# Designing a minibinder for the DUF1934 domain-containing protein of Porcincola intestinalis

Target sequence: MNETGGTNPIMKATDTQNVTVHVRAIRQMPGGETDQMETTASGILRTRGNRRYLFYSEKSEDGAETRTVIKFDQRSAQLTRNGQISSVFVFDEAQHCRSSYTAPLTSFLVDIDTERYLLEEDEQHLRLTIHYRLSVEGSSPAGCQTEIKIRLL

Starting binder: MIIRVREGRRRREFRVRRSSSSGDRVLIEVEDGYLLVIRRPDGSLLVAEIAPGPFLYVKELEVERE

Predicted structure:
């Protein structure tokens, strides 16, 4: 049904919201041990249609800043990091990702195969869960699990 | 086998689990991630420590002068 009286009722809604971001990553280490890393940051979440854009930054102890943009929807996510490093990771169960990870003096290839991608949301929270296998320069793939929790402020 | 690298005044040691060579670089699997050793065009060596983090962390290290 098209609403009566409207010519093109496409409503552009740009919701910009302050959020807290909690990223937890678990990686299977070569020795069989599990390593867990966590990051907490303040960020911004923009919503356009069915797609979300999460922006946040991290600052290392030496003062270097890395900016992260995660463009995501119900099926896939693209994670872009820029700072002293640059990378673009794509998490999509339907496609393999091969990309160049660039640091100030070098670059190397990263391969990603996404095993599970799940986005859960309610009125106050979004939770993105990604299970994937990662290899560096053709290394044996390592299992990784990343959870990104976004709390709307 | 143990690889020793200097980071500023700090010395770091890494226990090698596996390594592989390709072209100008060697990928070394260690307990906490990877070291990527790259021969630069000027003949120097760069060591990139690649460690787990939310997606990956990379730190480029100076080779110890001896």
């Amino acid at each position: 049904m098209n609403e009566t009286g409207g010519t093109n009722p496409i409503m552009k809604a740009t919701d910009t919201q302050n959020v807290t971001v909690h990223v937890r990553a678990i990686r299977q280490m070569p020795g069989g041990e599990t390593d867990q890393m966590e990051t907490t940051a303040s960020g911004i979440l923009r919503t356009r249609g069915n797609r979300r854009y999460l922006f946040y930054s991290e600052k290392s102890e030496d003062g270097a800043e890395t900016r992260t943009v995660i463009k995501f929807d119900q099926r896939s996510a693209q994670l872009t990091r820029n700072g002293q490093i640059s990378s673009v990771f794509v998490f999509d169960e339907a496609q393999h990702c091969r990309s160049s990870y660039t640091a100030p003096l070098t670059s190397f290839l990263v391969d990603i195969d996404t095993e599970r991608y799940l986005l859960e949301e309610d009125e106050q929270h979004l939770r993105l869960t990604i299970h994937y296998r990662l290899s560096v320069e053709g290394s044996s793939p390592a299992g990784c699990q990343t959870e990104i929790k976004i709390r709307l402020l | 086998m143990i690889i020793r690298v200097r980071e500023g005044r700090r010395r770091r040691e890494f226990r090698v689990r596996r390594s592989s060579s390709s072209g100008d670089r060697v990928l070394i699997e260690v307990e906490d991630g990877y070291l990527l050793v790259i021969r630069r065009p000027d003949g120097s060596l760069l060591v990139a420590e690649i460690a787990p983090g939310p997606f990956l962390y990379v730190k480029e290290l100076e080779v110890e002068r001896e």

All structures and binding outcomes here are computed predictions, not measurements.

## Design 1

Problem: Is the Glu31Pro variant predicted to bind more strongly than the starting binder?

Solution: Yes, it is, and it becomes the parent sequence. Either residue in this loop only grazes the target's Met29. Elsewhere, binder Tyr34 gains contact with Met29, and Leu56 with target Phe108. Proline may stiffen the loop and help seat the strands.

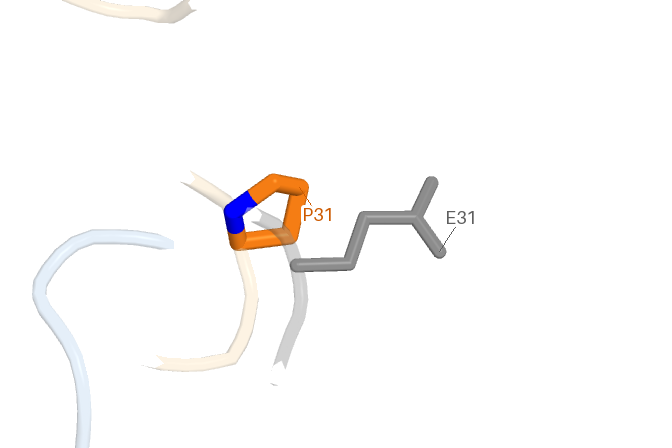
Glu31Pro, with the old side chain gray and the new orange; target residues, blue in the close-ups, are too distant to appear here. These views use one predicted model apiece and draw its polar contacts as dashes; a bond that most other predictions lack is treated as absent in the text.

## Design 2

Problem: Does Leu56Phe make the binder stick better?

Solution: No, predicted binding is far worse. On strand 7, leucine nestles among the target's Phe89, Tyr101, Phe108 and Leu134, with backbone hydrogen bonds to Arg81 and Tyr101. Phenylalanine reaches Val110 and Val136 but loses Tyr101 and Phe108, suggesting that this pocket selects for shape as well as hydrophobicity.

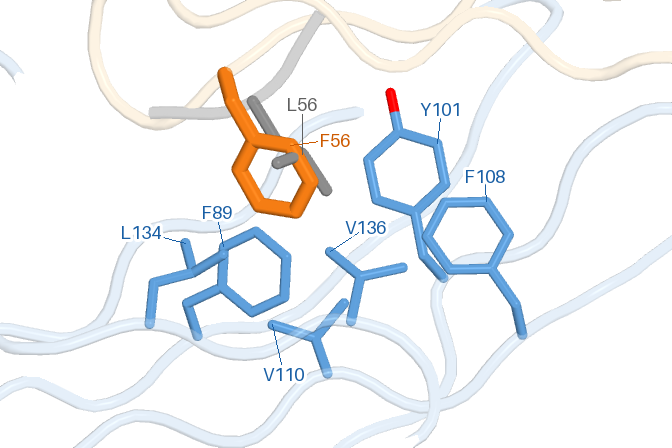
Leu56Phe among target Phe89, Tyr101, Phe108 and Leu134.

## Design 3

Problem: Is the Glu60Tyr variant predicted to bind more strongly?

Solution: Yes, it appears to, and it becomes the parent sequence. Further along strand 7, tyrosine keeps glutamate's contacts with target Pro104 and Leu105, including a hydrogen bond to Leu105's backbone, but loses the bond to Thr106. Binder Val58 now meets target Ala103. A ring probably suits this nonpolar loop better than a charge.

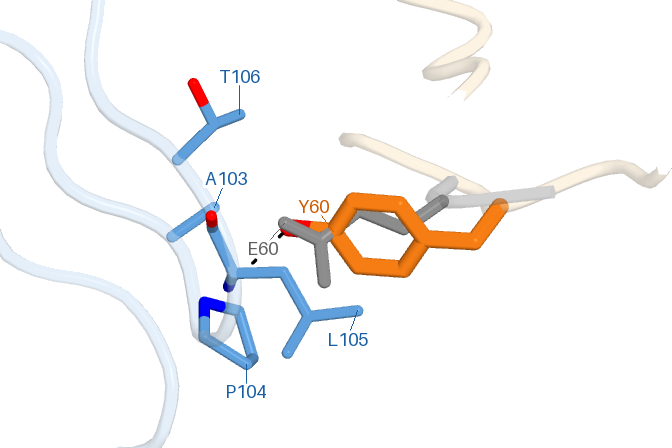
Glu60Tyr beside target Pro104, Leu105 and Thr106.

## Design 4

Problem: If built, would a variant with Gly33Ala and Tyr57Ser beat the parent sequence?

Solution: The prediction is yes, and both substitutions carry forward. Before and after, position 33 (strand 5) merely brushes target Met29, and position 57 (strand 7) target Tyr101. The benefit may be indirect: binder Tyr34 gains hydrogen bonds to the backbone of target Ser140 and Ala142, and Pro52 meets Met29. Neither substitution can be credited alone.

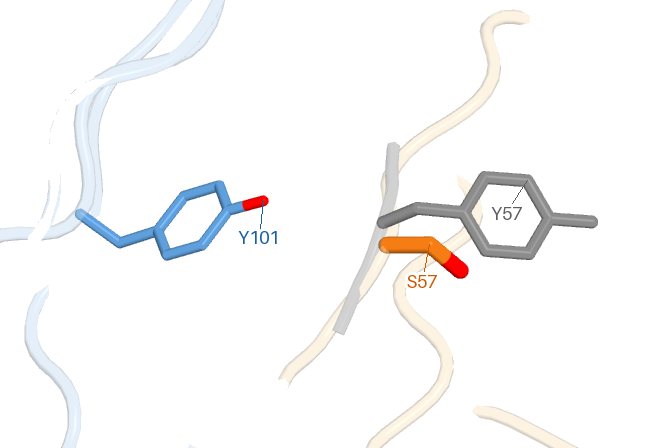
Tyr57Ser near target Tyr101.

## Design 5

Problem: After Arg18His, how does binding compare?

Solution: Predicted binding is comparable, so the parent sequence stays. This strand 3 arginine only skims target Ser140, and histidine makes no lasting contact. There is apparently little to lose.

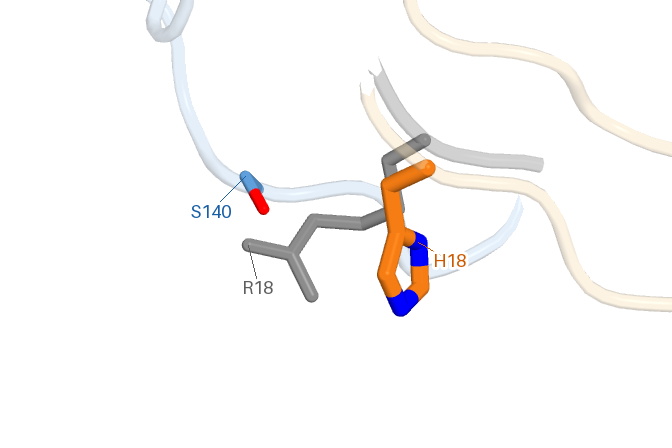
Arg18His near target Ser140.

## Design 6

Problem: Does Tyr34Phe make a better binder?

Solution: No, it is predicted to be no different, and is not kept. Removing the hydroxyl on strand 5 costs hydrogen bonds to target Ser139, Ser140 and Ala142. The ring still lies against Met29, Val136 and Ser139 and adds Pro30 and Ala142, which may compensate.

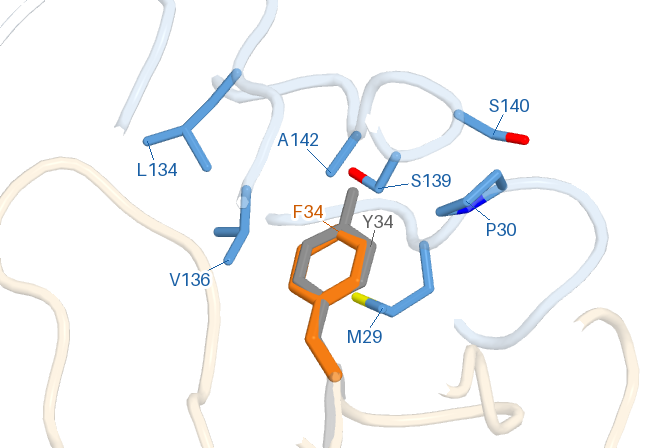
Tyr34Phe among target Met29, Val136, Ser139 and Ala142.

## Design 7

Problem: Is the Leu56His variant a stronger binder than the parent sequence?

Solution: No, it is predicted to be far weaker. Histidine retains target Tyr101 and Leu134 but loses Phe89, Phe108 and the backbone bond to Arg81. A flat, polar ring seems a poor substitute for leucine in this oily pocket.

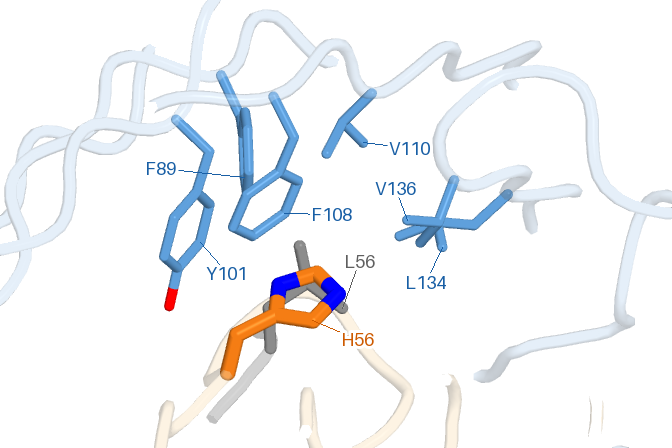
Leu56His among target Phe89, Tyr101, Phe108 and Leu134.

## Design 8

Problem: Does Gly53Val tighten the binder's grip?

Solution: No, predicted binding stays roughly level, and glycine remains. In this loop, glycine scarcely reaches the target, whereas valine rests against its Ala25, Arg27 and Met37. The added contact brings no evident benefit, and the contacts do not say why.

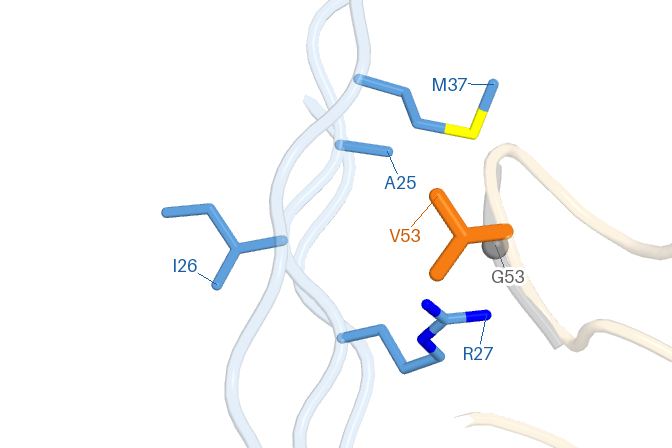
Gly53Val beside target Ala25, Arg27 and Met37.

## Design 9

Problem: Is the Glu29Gln variant predicted to bind more strongly?

Solution: No, it appears to bind more weakly. From strand 4, glutamate hydrogen-bonds to both the side chain and backbone of target Ser140. Glutamine only brushes that loop. Their sizes are similar, so the charged carboxylate is probably the better hydrogen-bond acceptor here.

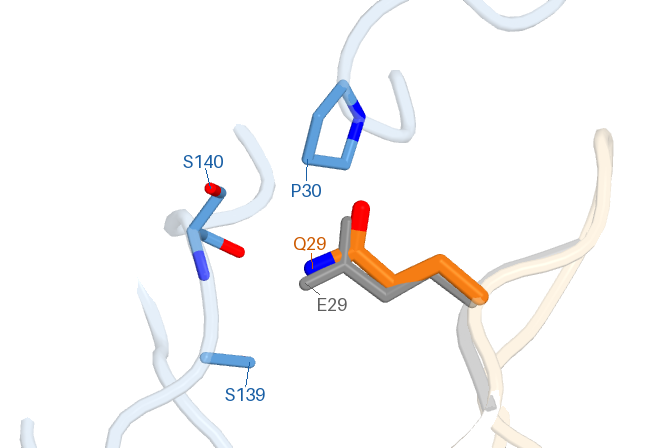
Glu29Gln near target Pro30, Ser139 and Ser140.

## Design 10

Problem: Would a Leu56Arg variant outdo the parent sequence?

Solution: Probably not; it is predicted to fall short. Arginine leaves the hydrophobic pocket, touching target Met37 and forming a salt bridge with Asp35, close to the like-charged Arg27. The bridge apparently cannot repay the loss of leucine's snug fit.

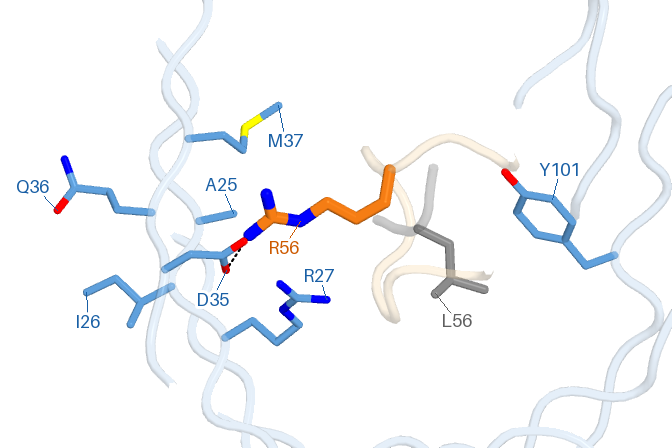
Leu56Arg with target Arg27, Asp35, Met37 and Tyr101.

## Design 11

Problem: How does the binder fare after Arg17Lys?

Solution: It is predicted to bind comparably, and arginine stays. On strand 3, both residues touch target Gly31 and hydrogen-bond to its backbone, so either long, positive side chain seems adequate.

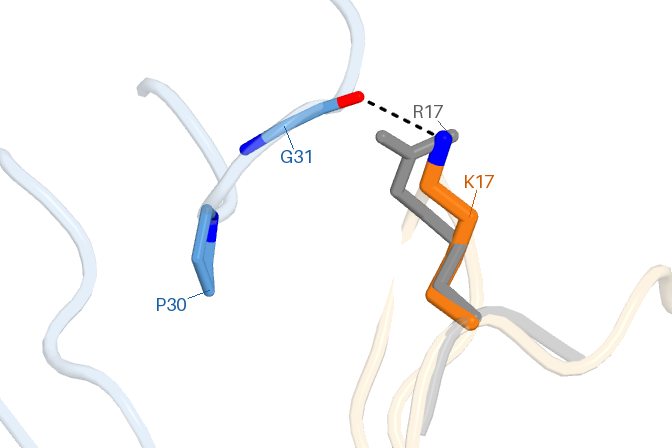
Arg17Lys beside target Pro30 and Gly31.

## Design 12

Problem: Do Arg25Tyr and Tyr60Arg together make a better binder?

Solution: No, a far worse one by prediction. On strand 4, Arg25 forms a salt bridge with target Glu137 and hydrogen bonds with Thr106 and Ser107's backbone. Tyrosine retains only Glu137, through contact and a hydrogen bond. Meanwhile, Arg60 loses tyrosine's hold on target Pro104 and Leu105. Either loss, or both, could be responsible.

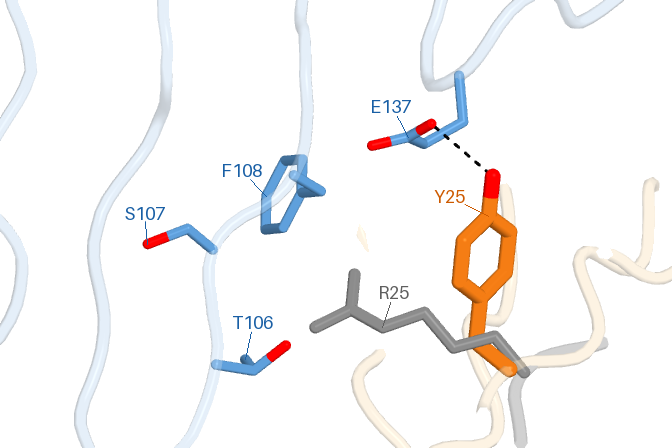
Arg25Tyr with target Thr106, Ser107 and Glu137.

## Design 13

Problem: Is the variant with Arg25His and Val30Ile a stronger binder?

Solution: No, it is predicted to be weaker. The shorter, mostly neutral histidine loses the salt bridge to target Glu137 and only grazes Thr106 and Ser107. Also on strand 4, isoleucine loses valine's faint contact with target Met29. Losing arginine is the likelier cause, though it is not tested alone.

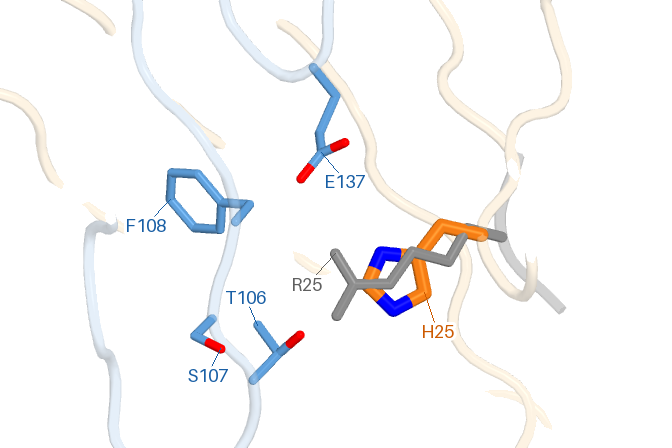
Arg25His with target Thr106, Ser107 and Glu137.

## Design 14

Problem: Does Gly53Lys help the binder hold on?

Solution: No, predicted binding hardly moves, and the parent sequence stands. Lysine leans on target Met37 without forming a salt bridge. Like the valine result, this suggests a tolerant loop position.

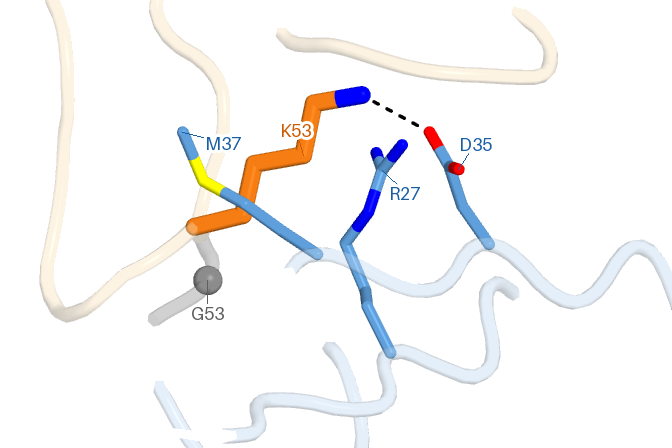
Gly53Lys near target Arg27, Asp35 and Met37.

## Design 15

Problem: Is the Pro52Leu variant predicted to bind more tightly?

Solution: No, it appears comparable, so proline stays. On strand 6, both nonpolar residues contact target Arg27, Met29 and Ala142. Binder Tyr34 loses its hydrogen bond to Ala142 at no apparent cost.

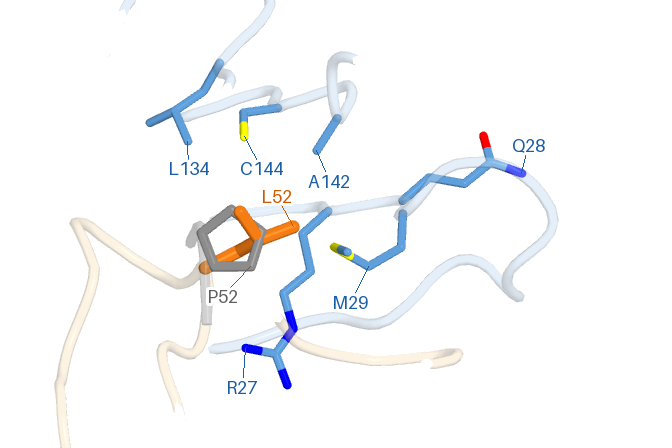
Pro52Leu among target Arg27, Met29 and Ala142.

## Design 16

Problem: Would a variant with Leu46Thr and Phe55Arg beat the parent sequence?

Solution: Probably not; it is predicted to bind worse. On strand 6, the smaller threonine nearly loses target Leu105. In the loop, Phe55 sits among target Val23, Leu79, Phe91 and Thr146; arginine trades these for a salt bridge with target Glu58, beside the positive Arg81. Both substitutions sacrifice hydrophobic contact, so either may contribute.

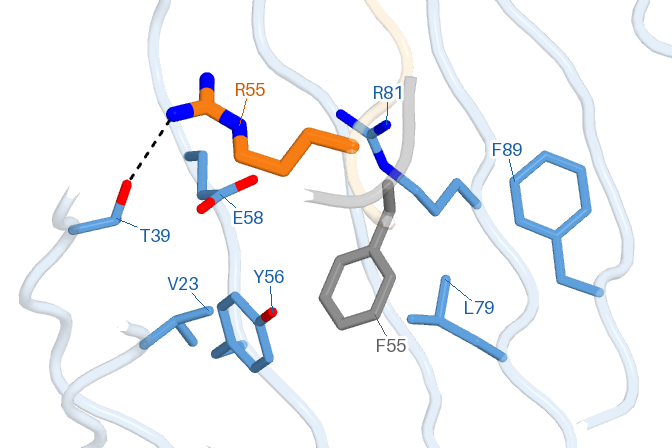
Phe55Arg with target Val23, Glu58, Leu79 and Arg81.

## Design 17

Problem: With Asp32Arg and Pro54Arg, how does binding compare?

Solution: Predicted binding is better, and this becomes the parent sequence. Asp32 only skims target Met29, whereas Arg32 touches Glu33 and forms a salt bridge with Asp35, despite nearby Arg27. Arg54 exchanges proline's contacts with target Val23 and Tyr132 for Thr39 and a salt bridge with Glu58. Both loops now offer complementary charge, a plausible explanation, though their contributions cannot be separated.

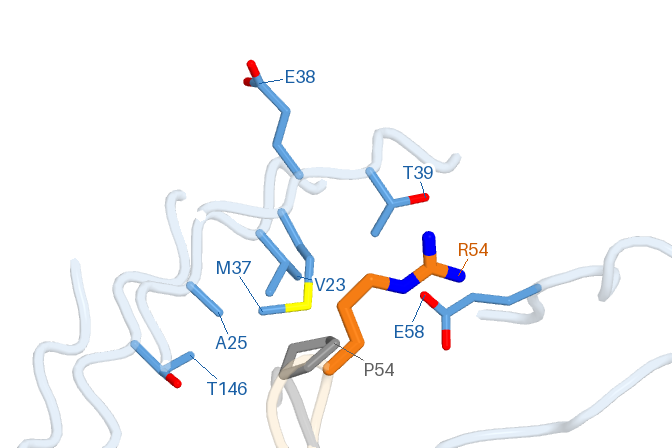
Pro54Arg with target Val23, Thr39 and Glu58.

## Design 18

Problem: Do Ile38Asp and Phe55Leu make a better binder?

Solution: No, a worse one is predicted. On strand 5, aspartate replaces isoleucine's nonpolar contact with target Thr106 with a hydrogen bond. Leu55 keeps target Leu79 and Phe89 and gains Arg81, but loses Phe91 and Thr146. Binder Glu29 also loses its side-chain bond to target Ser140. Reduced hydrophobic contact may matter, but neither substitution is isolated.

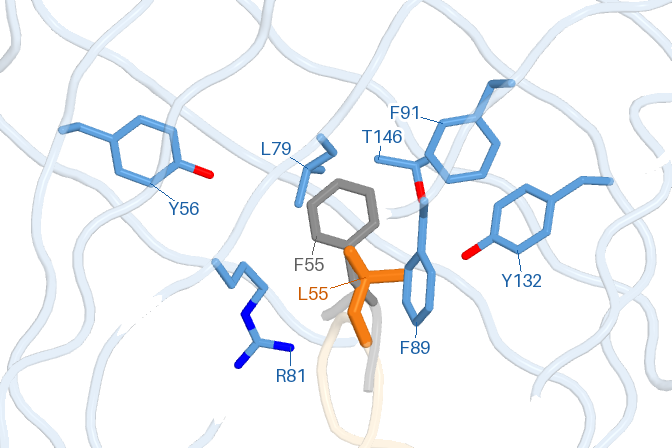
Phe55Leu among target Leu79, Phe89, Phe91 and Thr146.

## What the predictions favor

Design 17 is the best overall, carrying Glu31Pro, Asp32Arg, Gly33Ala, Pro54Arg, Tyr57Ser and Glu60Tyr. It is predicted to bind far better than the starting binder, with a confidently modelled interface.

Final binder: MIIRVREGRRRREFRVRRSSSSGDRVLIEVPRAYLLVIRRPDGSLLVAEIAPGRFLSVKYLEVERE

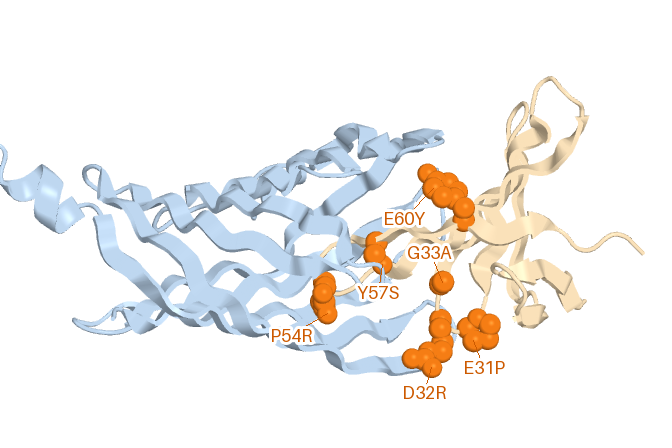
The final complex, with the target pale blue, the binder pale orange and the substituted side chains as orange spheres.

The predictions favor a well-fitted hydrophobic center. Binder position 56 prefers leucine, against target Phe89, Tyr101, Phe108 and Leu134, over phenylalanine, histidine or arginine. Tyrosine at 60 suits the target's Pro104 and Leu105, and either ring tried at 34 serves beside its Met29 and Val136. Phe55 also looks worth keeping, though it is only replaced alongside other substitutions.

Around that center, they favor specific polar partners: binder Glu29 for target Ser140 and, on evidence from paired substitutions, arginines at 25, 32 and 54 for target Glu137, Asp35 and Glu58. Proline suits the loop at 31, while positions 17, 18, 52 and 53 tolerate the substitutions tried without gain. The main things to avoid are reshaping the side chain at 56, removing the charge at 25 or 29, and trading central hydrophobic contacts for a salt bridge.